User: The target is a bacterial DUF1905 domain-containing protein: MFEADLVRWPGESAWVFAPVPAEHAPERAGAFGRVPVTATVDGTRWATSVWRDKEAGWLLAVPKRIRAGKDHGDVVRVEVEVDPSRLGT

The starting nanobody, with both chains numbered sequentially: QVQLQESGGGLVQAGGSLRLSCAASGGTSDILVWAWFRQAPGKAREFAAGIFVFSGSTDYEDSVKGRFTISRDNAKNTMYLQMNSLKPEDTAVYYCAAFVVPEDPTNPKDPDSDYWGKGTQVTVSS

All structures and outcomes here are computed, and none has been measured.

In the first round, would F52P+P105L outcompete the starting design?

Reply: No, it is predicted to lose. Binder Phe52 rests on target Trp51, Arg52 and Asp53, whereas proline touches only target Phe32. Leu105 keeps target Pro63 but loses Trp46 and Ile66, so both sites give up packing.

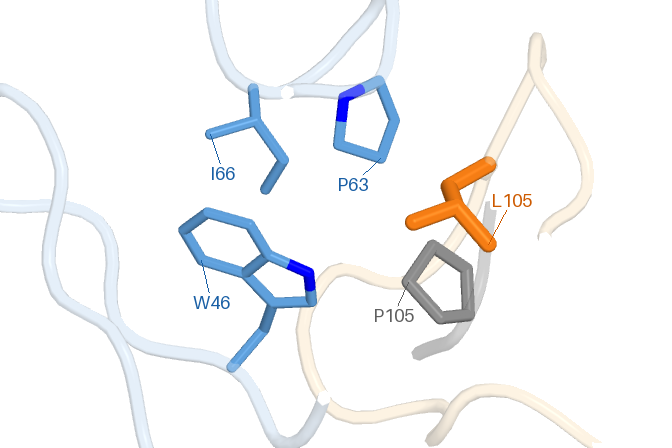
P105L near target Trp46, Pro63 and Ile66, with the old binder laid onto the new pose (old side chain gray, new orange, target blue). Here and below, any dashes link polar atoms that lie close in one sampled model; a bond that most other predictions lack is treated as absent in the text.

User: Would it bind better or worse after S29K+L32F+S57Y+P102I?

Reply: Worse, by prediction. Binder Phe32 adds target Ala61 to leucine's contacts, but Tyr57 loses serine's hydrogen bond to target Asp53. Binder Thr58 also loses its bond to target Lys54. Positions 29 and 102 remain peripheral.

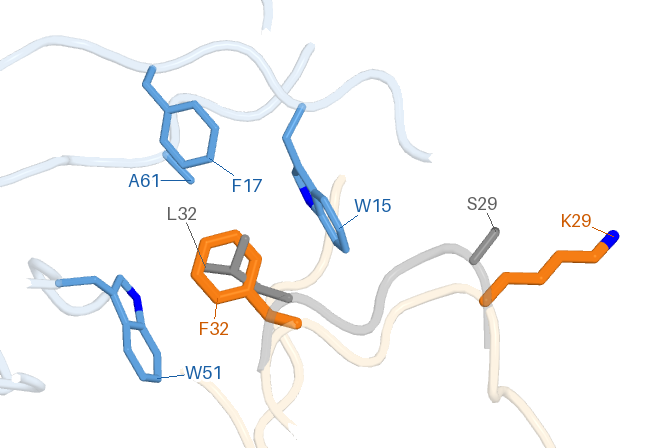
L32F and S29K with target Trp15, Phe17, Trp51 and Ala61.

User: What does V53T+D112E do to binding?

Reply: It enhances predicted binding and becomes the parent, the design to beat. The contacts hardly explain why: Thr53 grazes target Trp15, and Glu112 in CDR3 hydrogen-bonds to target Thr48 just as aspartate does.

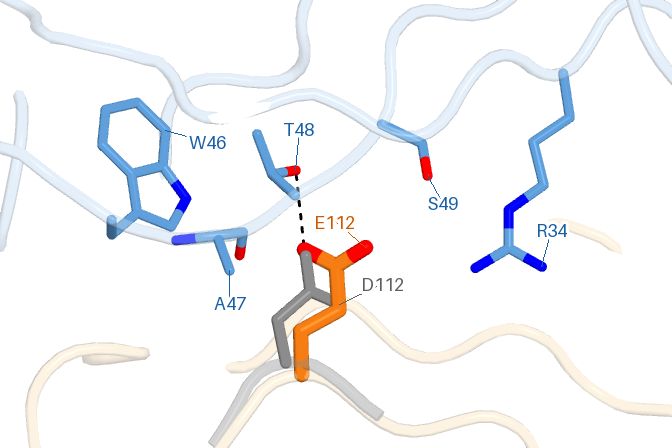
D112E beside target Arg34, Thr48 and Ser49.

User: Is W34L+P102L+E103Q+P111F affinity-enhancing, reducing or neutral?

Reply: Affinity-enhancing in the models, so it is the new parent. Binder Pro111 has no steady contact, but phenylalanine covers target Trp46, Pro63, Arg65 and Ile66, taking over a largely hydrophobic patch from binder Pro105. Gln103 adds a hydrogen bond to the target's Lys64 backbone, and Glu112 gains a salt bridge to target Arg34. Leu34 and Leu102 make little or no contact. Phe111 is a plausible contributor, though it is not isolated.

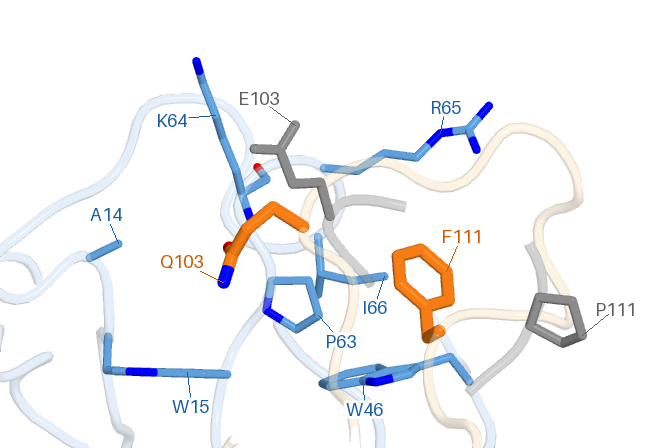
E103Q and P111F with target Trp46, Pro63, Lys64, Arg65 and Ile66.

User: Weaker or stronger with D104Y+P105Q?

Reply: Neither, as predicted, so the parent stays. Tyr104 trades aspartate's salt bridge with target Arg65 for packing on target Ala14 and Lys64. Binder Thr106 replaces position 105 in bonding to Arg65, suggesting an adaptable stretch of CDR3.

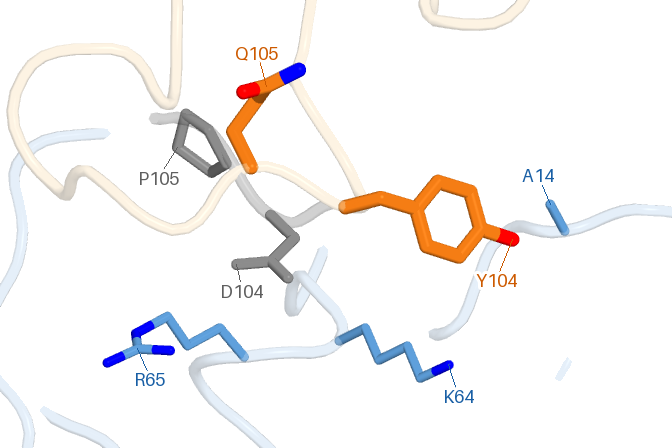
D104Y and P105Q near target Ala14, Lys64 and Arg65.

User: Would S29N+D30G outcompete the parent?

Reply: Plausibly not; the predictions look evenly matched. Both CDR1 positions only brush target Trp15 before and after, so there is probably little to lose.

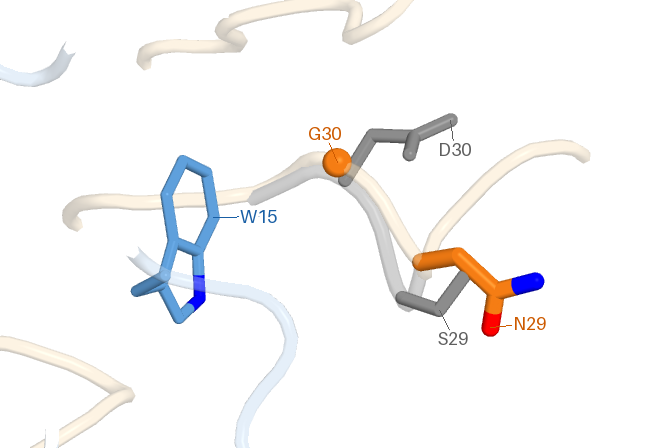
S29N and D30G beside target Trp15.

User: Better or worse after F52N+F99Y?

Reply: Worse, the models suggest. Asn52 hydrogen-bonds to target Asp53 but gives up the ring's packing, including on target Trp51. Tyr99 keeps phenylalanine's contacts with target Arg34 and Trp51, making position 52 the likelier cause.

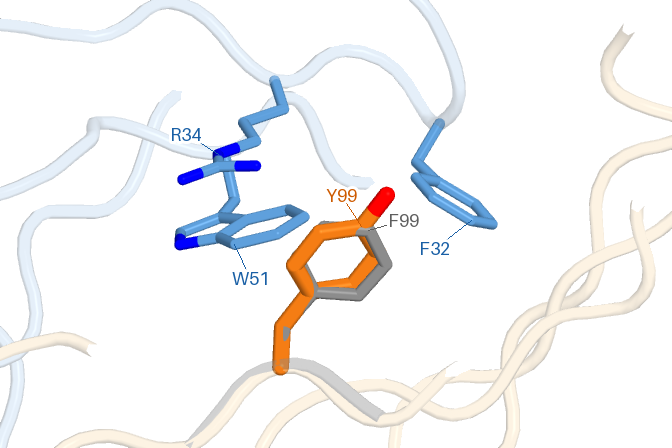
F99Y with target Phe32, Arg34 and Trp51.

User: How does F52A+D104N affect binding?

Reply: It impairs predicted binding. Alanine's methyl touches target Phe32 but leaves the surface from Trp51 to Asp53. Asn104 swaps the salt bridge with target Arg65 for a hydrogen bond to its backbone. That bridge disappears without net cost in round five, again pointing toward the missing ring.

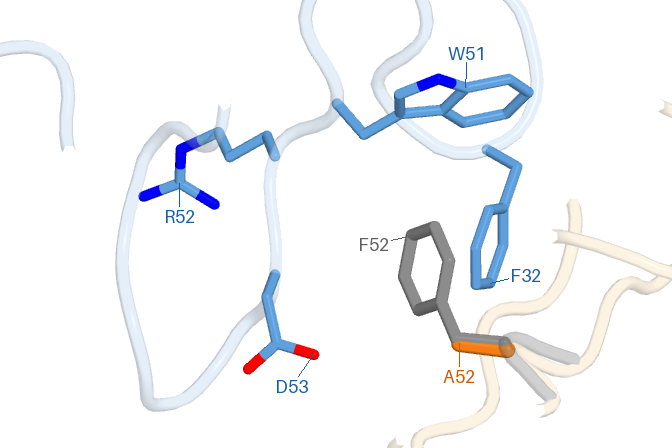
F52A near target Phe32, Trp51, Arg52 and Asp53.

User: How would you categorise V33A+F111P?

Reply: As affinity-reducing, by prediction. Ala33 still touches target Phe32 and Trp51. Proline at 111, however, keeps only target Trp46 of phenylalanine's partners, and binder Gln103 loses hydrogen bonds along the target backbone. This fits a role for the ring in anchoring CDR3.

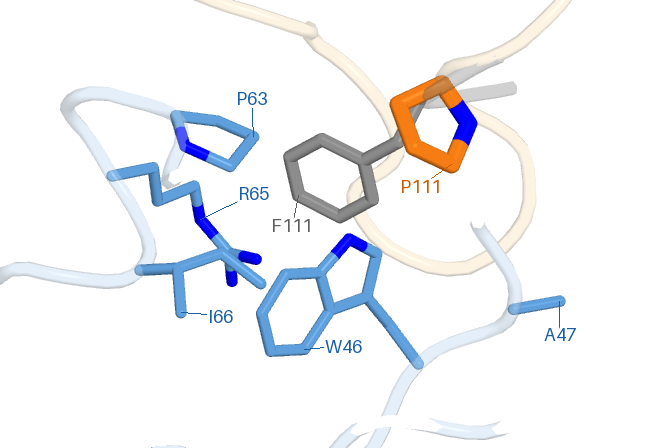
F111P with target Trp46, Pro63, Arg65 and Ile66.

User: Weaker or stronger with A35P+T58V+F99V+D114N?

Reply: Weaker, as modelled. The smaller Val99 keeps target Trp51 but loses Arg34, and neutral Asn114 reduces a salt bridge with that arginine to a hydrogen bond. Val58 barely meets the target. Pro35 makes no steady contact, though proline could disturb the binder's strand.

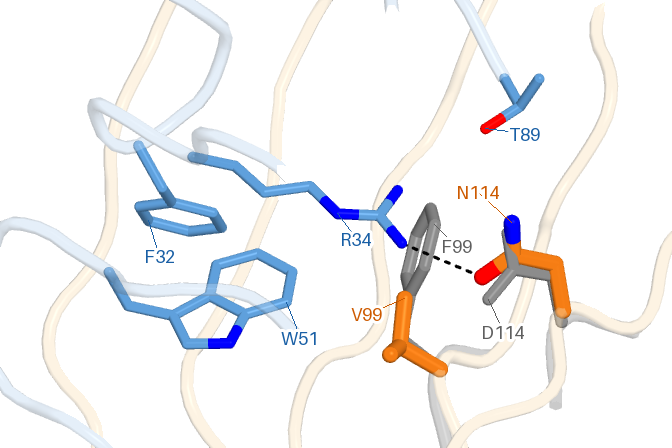
F99V and D114N near target Arg34 and Trp51.

User: Would L32P+V33I+S57Y+Q103L beat the parent?

Reply: No, it is predicted to lose badly, and its placement is too uncertain to read contacts. In the parent, Leu32 and Val33 sit against target aromatics, while the Ser57 and Gln103 side chains supply hydrogen bonds. Disturbing them together may remove too much support.

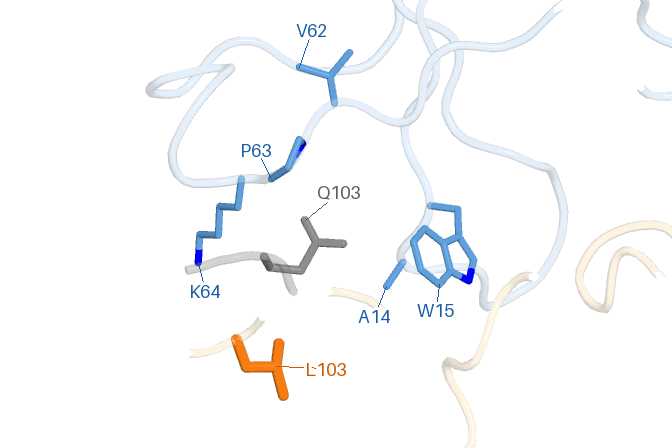
Q103L near target Trp15, Pro63 and Lys64, with the variant laid onto the parent's pose.

User: Better or worse after V33I+D104E+F111Y+E112Q?

Reply: Far worse, by prediction. Ile33 and Tyr111 keep their predecessors' partners, and Glu104 moves a salt bridge from target Arg65 to Lys64. Gln112 still hydrogen-bonds to target Ser49 but loses glutamate's bridges to target Arg34 and Arg86. The lost charge may matter, though the contacts do not clearly explain so large a drop.

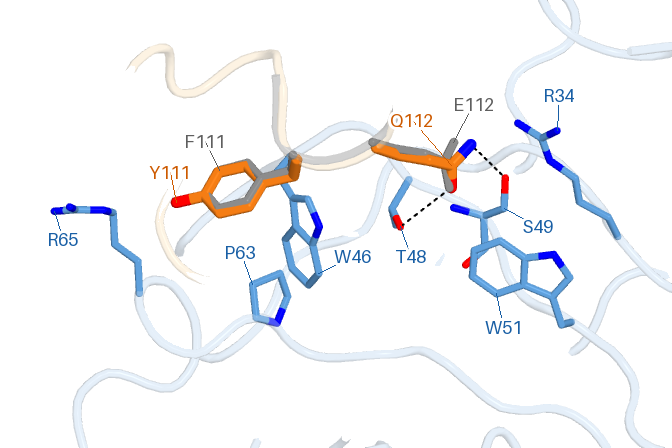
E112Q and F111Y with target Arg34, Trp46, Ser49 and Pro63.

User: What does L32T+T53I+T58I+D114I do?

Reply: It greatly impairs predicted binding. Short, polar Thr32 keeps target Trp15 but loses leucine's reach to Phe17 and Trp51. Ile114 cannot form aspartate's salt bridge with target Arg34, and neither Ile53 nor Ile58 adds a steady contact.

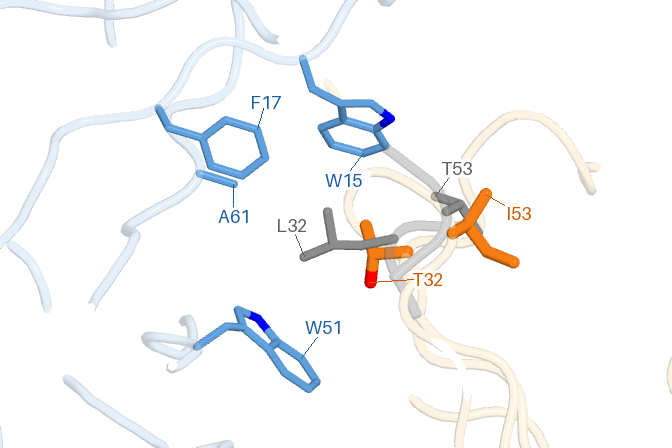
L32T and T53I near target Trp15, Phe17 and Trp51.

User: Which category fits D30N+F52I+F54L+P105A?

Reply: Affinity-reducing in the models. Ile52 keeps only target Asp53, while Leu54 holds target Trp9, Trp15 and Phe17 but loses Leu59. Aliphatic side chains seem to cover less here than the two CDR2 rings. Asn30 stays peripheral, and position 105 loses its backbone bond to target Arg65.

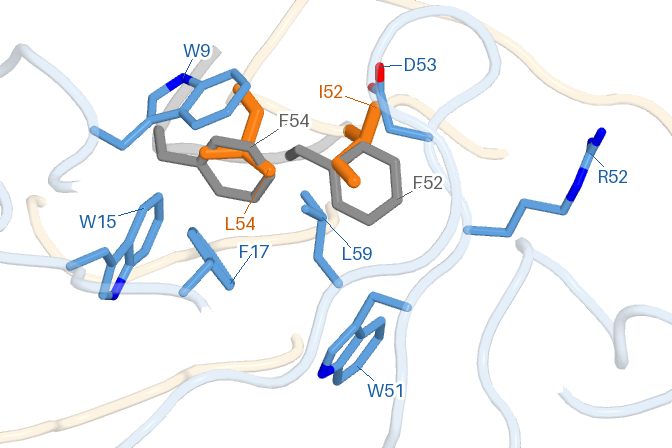
F54L and F52I with target Trp9, Trp15, Trp51, Asp53 and Leu59.

User: Weaker or stronger with G50Y+E112S?

Reply: Neither is predicted, and the parent stays. Ser112 hydrogen-bonds to target Thr48 but loses both arginine bridges. Where glycine barely touches, Tyr50 packs against target Gly33 and bonds to the target's Arg52 backbone. That may compensate, or the bridges may matter less than round twelve suggests.

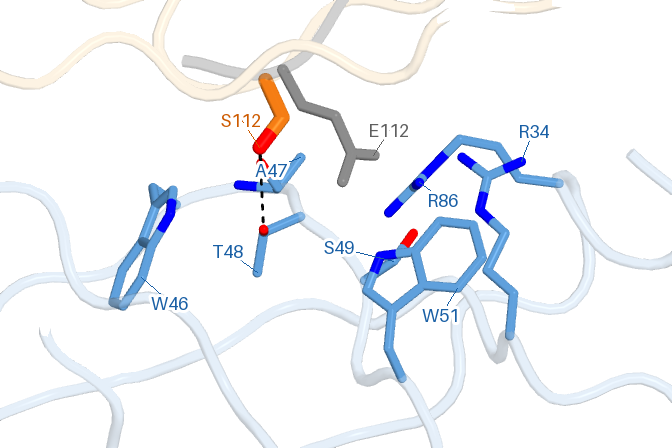
E112S near target Arg34, Thr48, Ser49 and Arg86.

User: Would D104N+P105A outcompete the parent?

Reply: Yes, it is predicted to, and both changes are kept. Asn104 gives up the salt bridge to target Arg65, while Ala105 retains proline's backbone bond to it. Binder Gln103 gains packing on target Lys64, Pro108 on Trp46, and framework Phe37 on Ala31. Removing proline's constraint may let CDR3 settle. Each change appears earlier in a losing variant, but those also replace binder Phe52.

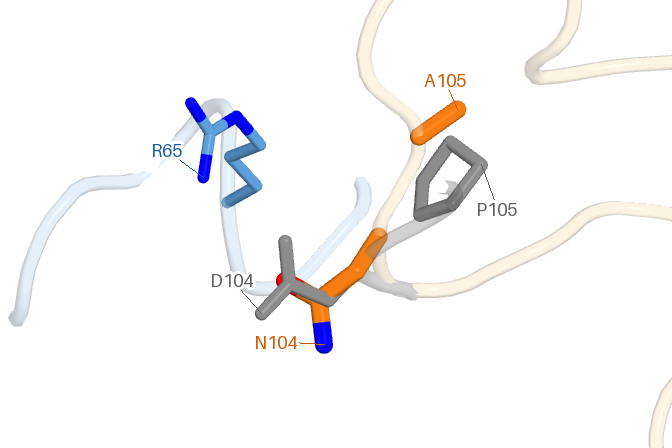
D104N and P105A beside target Arg65.

User: Which design is best overall?

Reply: That one, carrying W34L+V53T+P102L+E103Q+D104N+P105A+P111F+D112E. It is predicted to bind far better than the start, with a confidently modelled interface: QVQLQESGGGLVQAGGSLRLSCAASGGTSDILVLAWFRQAPGKAREFAAGIFTFSGSTDYEDSVKGRFTISRDNAKNTMYLQMNSLKPEDTAVYYCAAFVVLQNATNPKDFESDYWGKGTQVTVSS

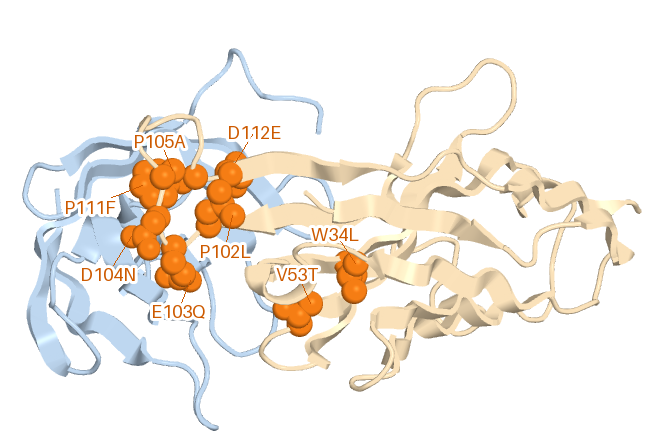
The final complex, target pale blue and binder pale orange, with side chains that differ from the start as orange spheres.

User: What does this target want from a binder?

Reply: The predictions favor hydrophobic cover for its aromatic face. Binder Leu32 spans target Trp15, Phe17 and Trp51, while Val33, Phe52 and Phe99 also meet Trp51. Binder Phe54 covers target Trp9 and its neighbors, and framework Phe47 meets target Phe32. Binder Phe111 suits the separate patch around target Trp46, Pro63 and Ile66.

Around this packing, they favor acidic side chains at binder 112 and 114 facing target Arg34, although serine at 112 is tolerated alongside Tyr50. Binder Ser57 supplies a hydrogen bond to target Asp53, and Gln103 and Ala105 bond along target Lys64 and Arg65. Binder positions 29 and 30 look permissive, and 104 needs no charge.

They argue against replacing binder Leu32 or Phe52, shrinking the rings at 54, 99 or 111, or neutralising Asp114. Every round combines changes, so these preferences remain inferences, with Phe52 the most often supported.